Biochemist: The target is bacterial guanylate kinase: MKRGFEALKARWTPPDLGALFVVSGPSGTGKTTLLQEAFRSIPGLEFSVSATTRAARAGERDGVDYHYVDHEAFRKMLATGALLEHAEVYGNFYGSPRAPVERAVAEGRSMVLDIDVQGARQVRVAYPEAVSVFILPPSLAAIEQRLRARGLDDDAIIARRIREADEQLAAAGEYDYLIMNDDLASAHTQFQSVFVAELLRRNRRESWVLASRR

The starting minibinder is: DEEREEELEDLIEKYKEKVKKAKNMEEAEDLLDEILDEGIAKGFDYRETTYMKMELEKFIYRYFRK

Computed backbone of the complex, before any changes:
């Protein structure tokens, strides 16, 4: 299996159209690890760079960490539908720009939005062709066991973490794909298979049909 | 409020420094749980702790792609 995906990287041709992928899941499900391996293994997969109204911190770079814009520019982006999703924290706004996604897709590249359930709901309205993936833990009990194994003894903190995870899990049915991460090697294969399969859909590979019919 | 926001930002910076000392991605990813737990202990709400986690996630991703 792993050799097949490595051979894929060497032989992969860009699709005619890429896709927008939305990935969500509770903390502690290994989502960041899964994403990093997918980016290593699947050519043409890119993270979206968000727009924000907060000032850049020392060492942050415009166009890399964020697109830094003022509040007026952000409001204009909202008013014109230039954002796929947005949120506010401490009077500053954050959002995922539409235009870079559309450009990437048209060029046969794909964008990934690593966002929460509320952001995913916004994207589903703004970009209904997005492919959504939810990373599941084996159980809520498994989350609790892991927290306690790390030495967390505060029952109130654990209860809040479990309640928040459960609320996210309640939304899992809104997603196109579910990935259960109970074994990391298996989860990597499952997760990467979603990207590969979606990029093989007929509407993204119509040039192959034309070529085959020559 | 500004004092609360500064405390939140200080916590994020604290955890970025911990990420720099992590041996691998697995160790760094455990720090996402730790910042959430510490944020909860300090009285931050769901929006605030989610913001902290997402900021740290972005840092982890960039740091380990180097």
């Amino acid at each position: 299996m792993k050799r097949g995906f490595e051979a894929l990287k060497a032989r992969w041709t860009p699709p005619d159209l890429g896709a927008l992928f939305v990935v969500s899941g509770p903390s502690g499900t290994g989502k960041t690890t899964l994403l990093q391996e997918a980016f290593r293994s699947i050519p043409g997969l890119e993270f979206s760079v968000s727009a924000t109204t907060r000032a850049a911190r020392a060492g942050e770079r415009d166009g890399v960490d964020y697109h830094y814009v003022d509040h007026e520019a952000f409001r204009k982006m909202l008013a014109t539908g230039a954002l796929l999703e947005h949120a506010e924290v401490y009077g500053n706004f954050y959002g995922s720009p539409r235009a870079p996604v559309e450009r990437a897709v048209a060029e046969g590249r794909s964008m990934v939005l690593d966002i929460d359930v509320q952001g995913a709901r916004q994207v589903r309205v703004a970009y209904p062709e997005a492919v959504s993936v939810f990373i599941l833990p084996p159980s809520l009990a498994a989350i609790e066991q892991r927290l306690r194994a790390r030495g967390l003894d505060d029952d109130a903190i654990i209860a809040r973490r479990i309640r928040e995870a459960d609320e996210q899990l309640a939304a899992a049915g809104e997603y196109d794909y579910l990935i259960m991460n109970d074994d990391l090697a298996s989860a990597h294969t499952q997760f990467q298979s979603v990207f590969v399969a979606e990029l093989l859909r007929r509407n993204r590979r119509e040039s192959w049909v034309l070529a085959s019919r020559r | 409020d500004e004092e609360r926001e500064e405390e939140l930002e200080d916590l994020i910076e604290k955890y970025k420094e911990k990420v720099k000392k992590a041996k691998n991605m697995e160790e760094a990813e455990d720090l996402l749980d730790e910042i959430l737990d510490e944020g909860i202990a300090k009285g931050f709400d769901y929006r605030e702790t989610t913001y902290m986690k997402m900021e740290l996630e972005k840092f982890i991703y960039r740091y380990f792609r180097k």

All structures and binding outcomes here are predicted by a model, not measured.

What does E to A at binder position 55 do?

Structural biologist: Predicted affinity increases, making this the running best. E55 pairs with target R54 and R57 but sits near target E60. Alanine may relieve that repulsion, and binder E6 and E9 now engage the arginines.

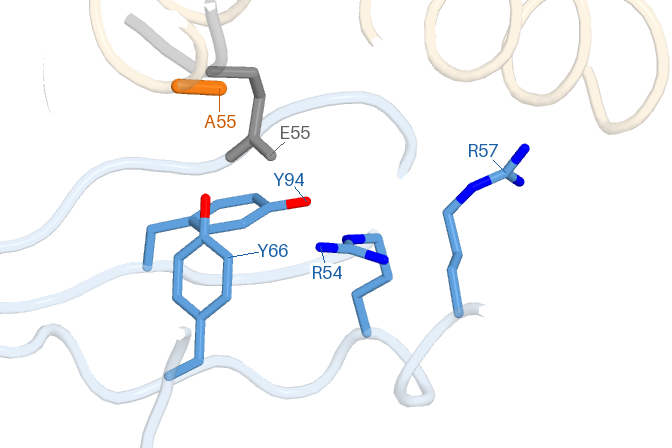
E to A at position 55, with the old side chain gray, the new one orange, and target R54, R57, Y66 and Y94 blue. Here and below, any dashes link polar atoms that lie close in one sampled model; some don't hold up in repeat predictions, and the text doesn't count them.

Biochemist: What about L to E at position 36, Y to I at 51 and K to A at 53?

Structural biologist: Predicted binding is weaker, so the swaps are dropped. E36 adds a salt bridge to target R161, but I51 cannot make tyrosine's hydrogen bonds to target R54 and Y94, a possible cause. A53 has no lasting contact.

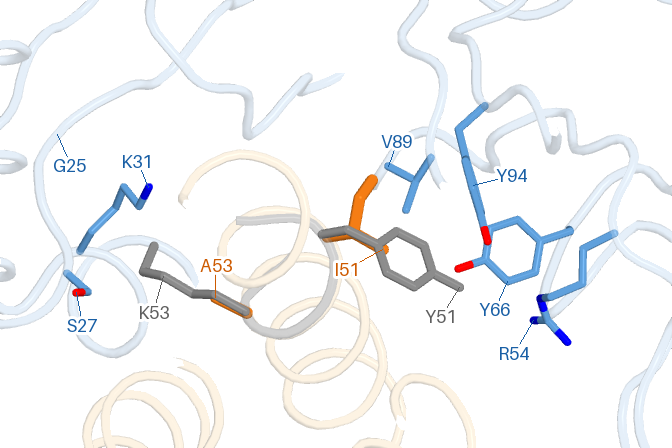
Y to I at position 51 and K to A at 53, with target K31, R54, V89 and Y94.

Biochemist: And E to I at position 13?

Structural biologist: Predicted binding is essentially unchanged, and E13 stays. Isoleucine removes a like charge near target E60 but only grazes target R57.

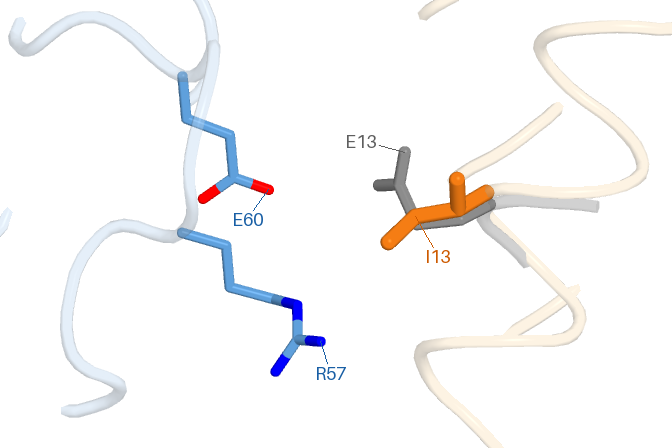
E to I at position 13, with target R57 and E60.

Biochemist: How do E to S at position 9, F to M at 44 and A to V at 55 fare?

Structural biologist: They score far below the running best. S9 hydrogen-bonds to target R57, but the binder's first helix loses salt bridges to target R54 and R57. That seems the likeliest cost, since M44 and V55 preserve the earlier contacts.

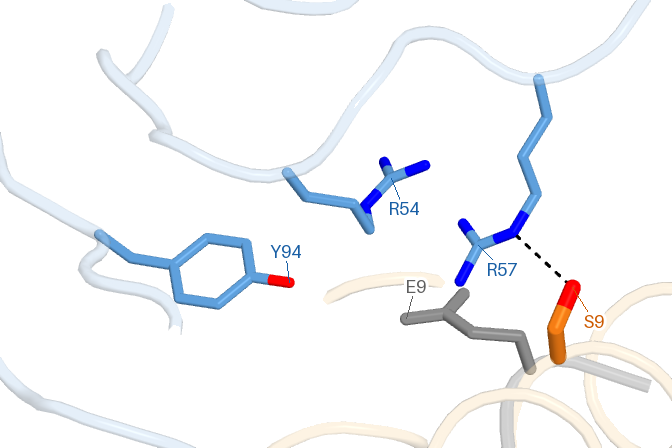
E to S at position 9, with target R54, R57 and Y94.

Biochemist: Next come L to E at position 36, D to P at 45, E to A at 48 and K to H at 58.

Structural biologist: Predicted binding is improved, and all four carry forward. E36 lies against target R161 as leucine does, adding a salt bridge there and a hydrogen bond to target S27. P45 and A48 give up hydrogen bonds to target R160 and Y90, while H58 trades one to target S50 for packing against F47. No single swap earns the credit; E36 also appears in the weaker second round.

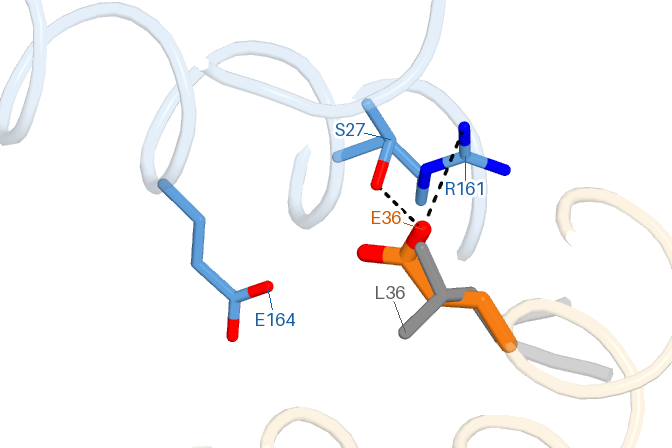
L to E at position 36, with target S27, R161 and E164.

Biochemist: What follows from K to L at position 53, M to H at 54 and E to R at 57?

Structural biologist: Predicted binding is stronger, giving a new running best. Binder E57 pairs with target K31 but lies near the acidic D114. Arginine reverses that arrangement, pairing with target D114 and resting against K31 and T32, which may outweigh repulsion from K31. Binder L53 and H54 make only light contact, though their effects aren't isolated.

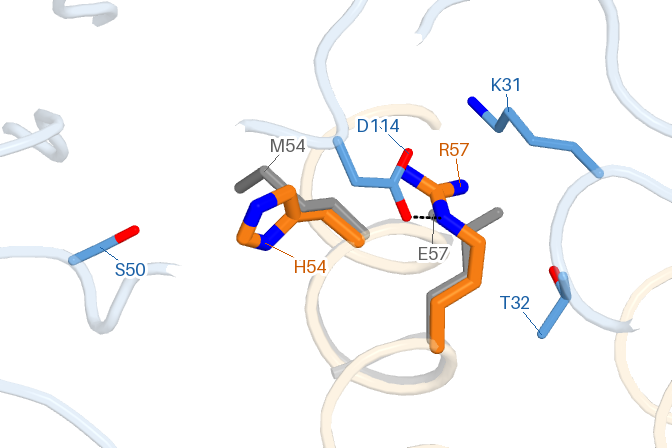
E to R at position 57 and M to H at 54, with target K31, T32, S50 and D114.

Biochemist: And E to Y at position 9, Y to S at 46, R to W at 57 and Y to T at 61?

Structural biologist: Predicted affinity decreases sharply, so none is kept. The binder shifts, W57 lacks the salt bridge to target D114, and the small T61 leaves tyrosine's place against target L35, F39 and F47. Tryptophan reaches that hydrophobic patch, apparently without compensating. Y9 also forfeits the salt bridge to target R54.

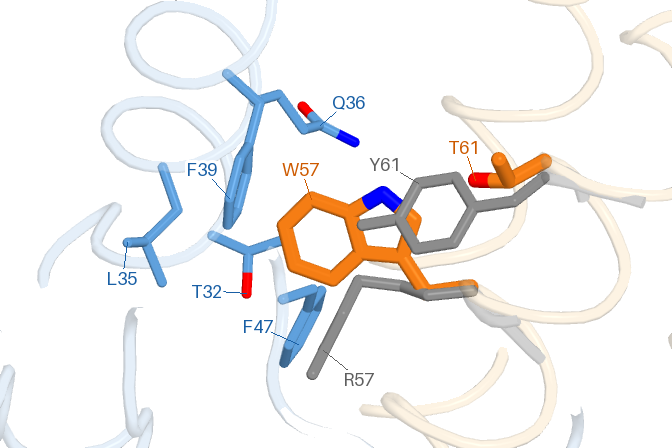
R to W at position 57 and Y to T at 61, with the old binder overlaid on the new pose beside target L35, F39 and F47.

Biochemist: What about E to D at position 34?

Structural biologist: The predicted effect is about neutral, and E34 remains. D34 gains a salt bridge to target R150 while binder D37 loses one, suggesting the arginine merely changes partners.

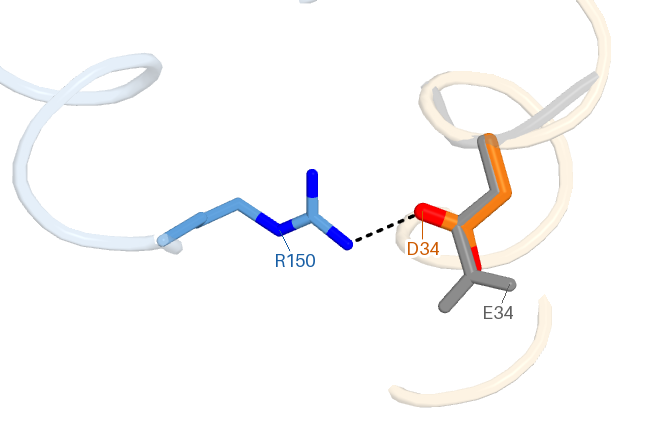
E to D at position 34, with target R150.

Biochemist: And E to Q at position 5?

Structural biologist: It scores about level with the running best and isn't adopted. Glutamine still leans on target Y90, and the lost hydrogen bond to target N92 seems dispensable.

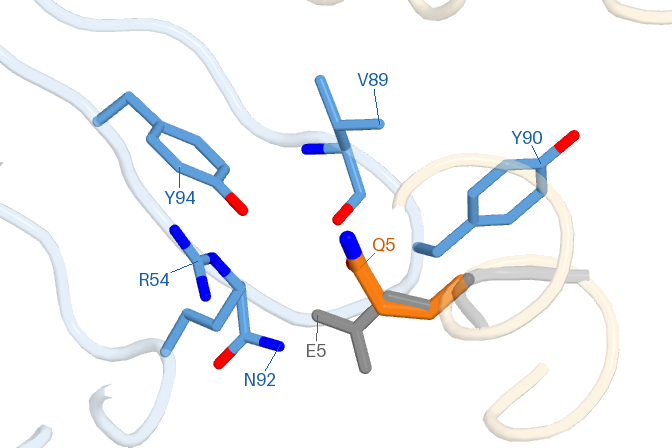
E to Q at position 5, with target Y90 and N92.

Biochemist: This round has D to A at position 37, P to D at 45 and R to Y at 57.

Structural biologist: Predicted binding is greatly reduced, and the running best stands. A37 loses the salt bridges to target R150 and R161, Y57 loses the one to target D114, and the binder repositions. Removing charge pairs from two helices plausibly loosens its hold.

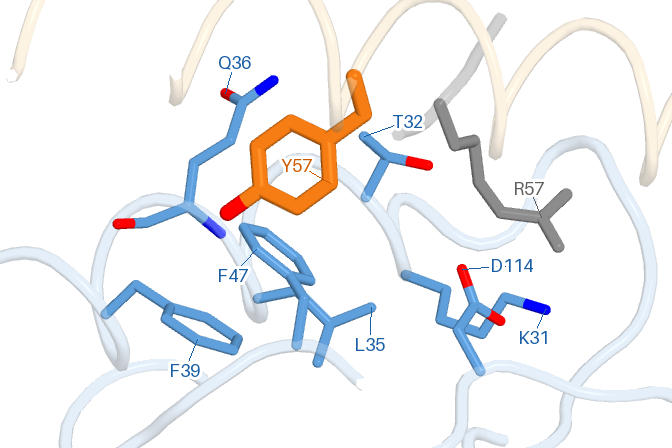
R to Y at position 57, with target L35, Q36, F47 and D114.

Biochemist: How about R to A at position 47, A to V at 48, R to K at 57 and F to N at 64?

Structural biologist: Predicted affinity holds roughly steady, so these are set aside. K57 preserves the salt bridge to target D114, suggesting either positive side chain serves. A47 loses the pairing with target D116, while V48 and N64 still touch target Y90 and Q36.

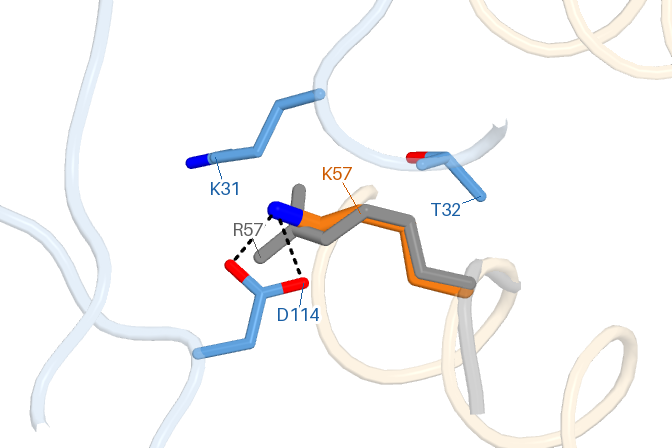
R to K at position 57, with target K31, T32 and D114.

Biochemist: And D to A at position 30, R to K at 47, A to V at 48 and R to G at 62?

Structural biologist: Predicted binding is about the same, and nothing carries forward. Binder positions 47 and 62 lose salt bridges to target D116 and D65. Those may be dispensable, or offset by a new one between binder K16 and target E60.

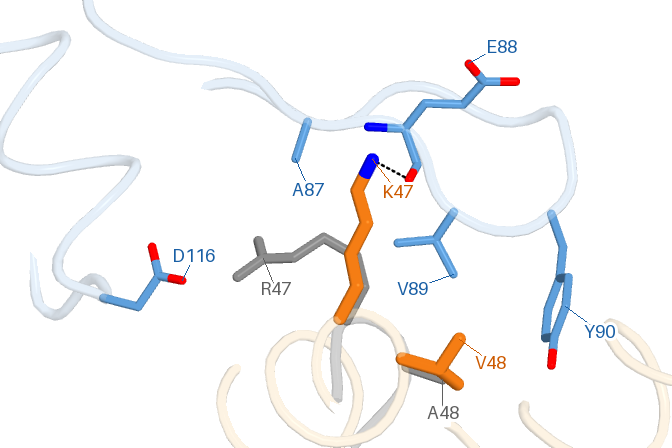
R to K at position 47 and A to V at 48, with target E88, V89, Y90 and D116.

Biochemist: What do D to N at position 10, E to H at 29 and D to P at 33 do?

Structural biologist: The predicted effect is strongly negative, and they are discarded. P33 loses salt bridges to target R146, R150 and R161, and proline may distort the helix. H29 gives up hydrogen bonds to target T33, and N10 trades a salt bridge to target R57 for a hydrogen bond. Any could contribute.

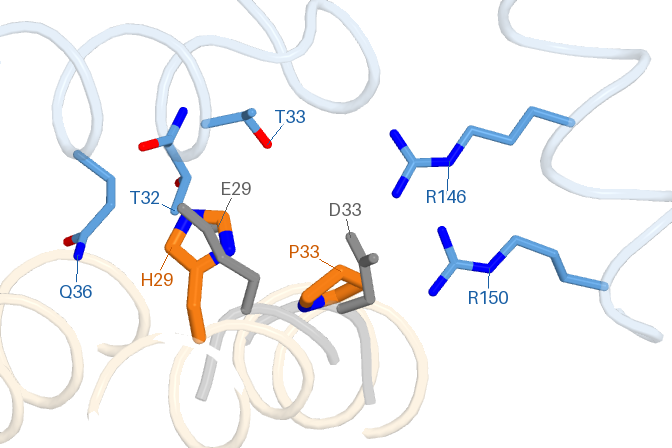
D to P at position 33 and E to H at 29, with the old binder overlaid on the new pose beside target T33, Q36, R146 and R150.

Biochemist: And E to D at position 6?

Structural biologist: Predicted affinity hardly moves, so E6 stays. The shorter acid still reaches target R57.

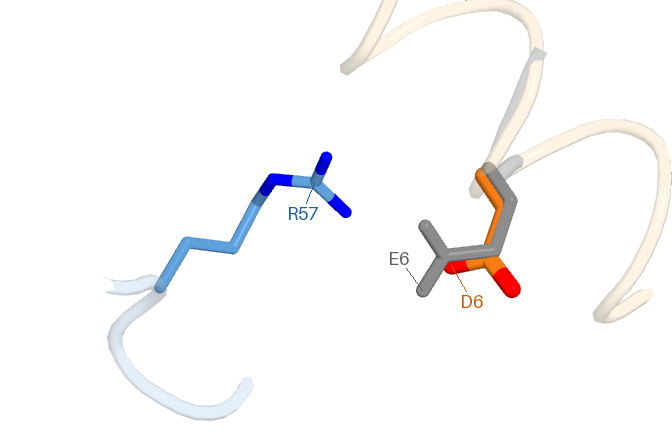
E to D at position 6, with target R57.

Biochemist: Next are E to K at position 34, D to N at 37 and P to D at 45.

Structural biologist: They score alongside the running best, which stands. K34 makes no stable contact. N37 loses its salt bridges but, unlike alanine, still packs against target L152 and I157 and hydrogen-bonds to R161. Charge therefore seems optional there, and D45 alone is unlikely to explain round ten.

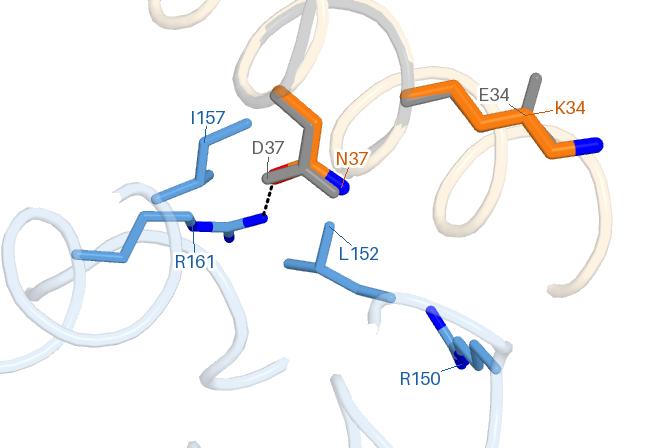
D to N at position 37 and E to K at 34, with target R150, L152, I157 and R161.

Biochemist: What about Y to L at position 46?

Structural biologist: Predicted binding is effectively unchanged, and Y46 remains. Leucine keeps the packing against target E164, so tyrosine's hydrogen bond to target D116 appears to add little.

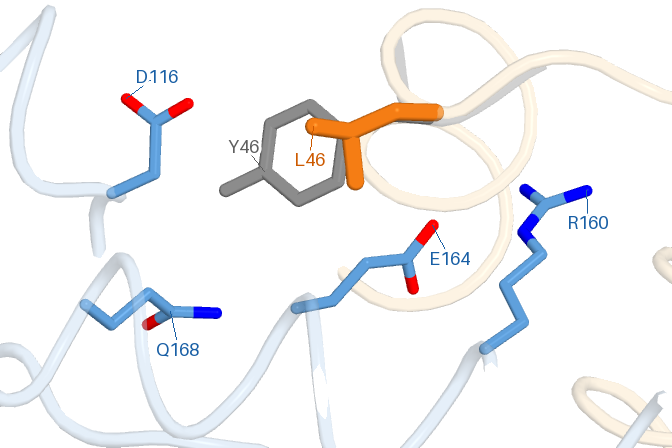
Y to L at position 46, with target D116 and E164.

Biochemist: And L to F at position 8, E to Y at 29, Y to R at 51 and R to H at 57?

Structural biologist: Predicted affinity decreases, so the swaps are left behind. The binder shifts, Y29 loses the hydrogen bonds to target T33, and H57 loses the salt bridge to target D114. F8 moves from target Y90 to V89, and R51 pairs with target E85, apparently too little to compensate.

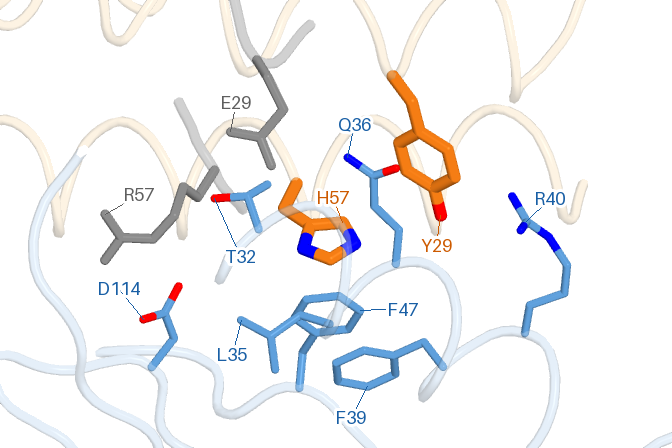
R to H at position 57 and E to Y at 29, with target L35, Q36, F39, F47 and D114.

Biochemist: Which design is best overall?

Structural biologist: The one from round six, carrying E36, P45, A48, L53, H54, A55, R57 and H58. Its predicted binding is far stronger than the starting design's, and its interface is modelled with confidence: DEEREEELEDLIEKYKEKVKKAKNMEEAEDLLDEIEDEGIAKGFPYRATTYMLHALRHFIYRYFRK

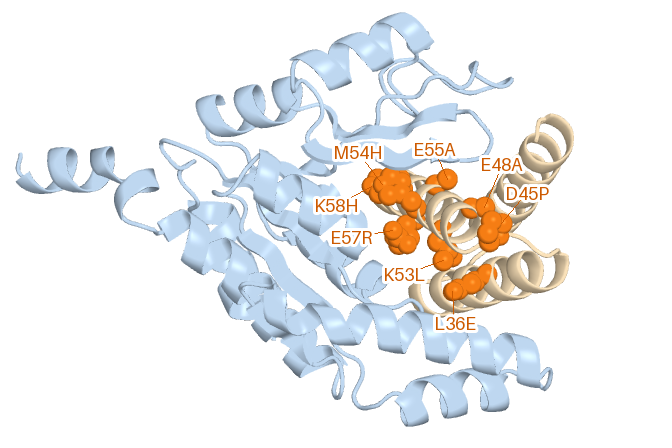
The final complex, with the target pale blue, the binder pale orange and side chains that differ from the start as orange spheres.

Biochemist: So what does this target want from a binder?

Structural biologist: The predictions favor acids facing its arginines: binder positions 6, 9 and 10 toward target R54 and R57, and positions 33 and 36 toward the target's R146, R150 and R161 cluster. Binder position 37 accepts aspartate or asparagine, and E29 supplies hydrogen bonds to target T33. At binder position 55, near target E60, alanine is preferred to glutamate.

They also favor arginine or lysine at binder position 57, facing target D114, with tyrosines at 51 against target V89 and Y94 and at 61 against target L35, F39 and F47. Binder positions 5, 13, 34 and 46 tolerate the swaps tried.

The predictions disfavor designs with aromatic rings at binder position 29 or 57, proline at 33, a small side chain at 61, or no acid at 9, though each of those lessons comes from swaps made in combination.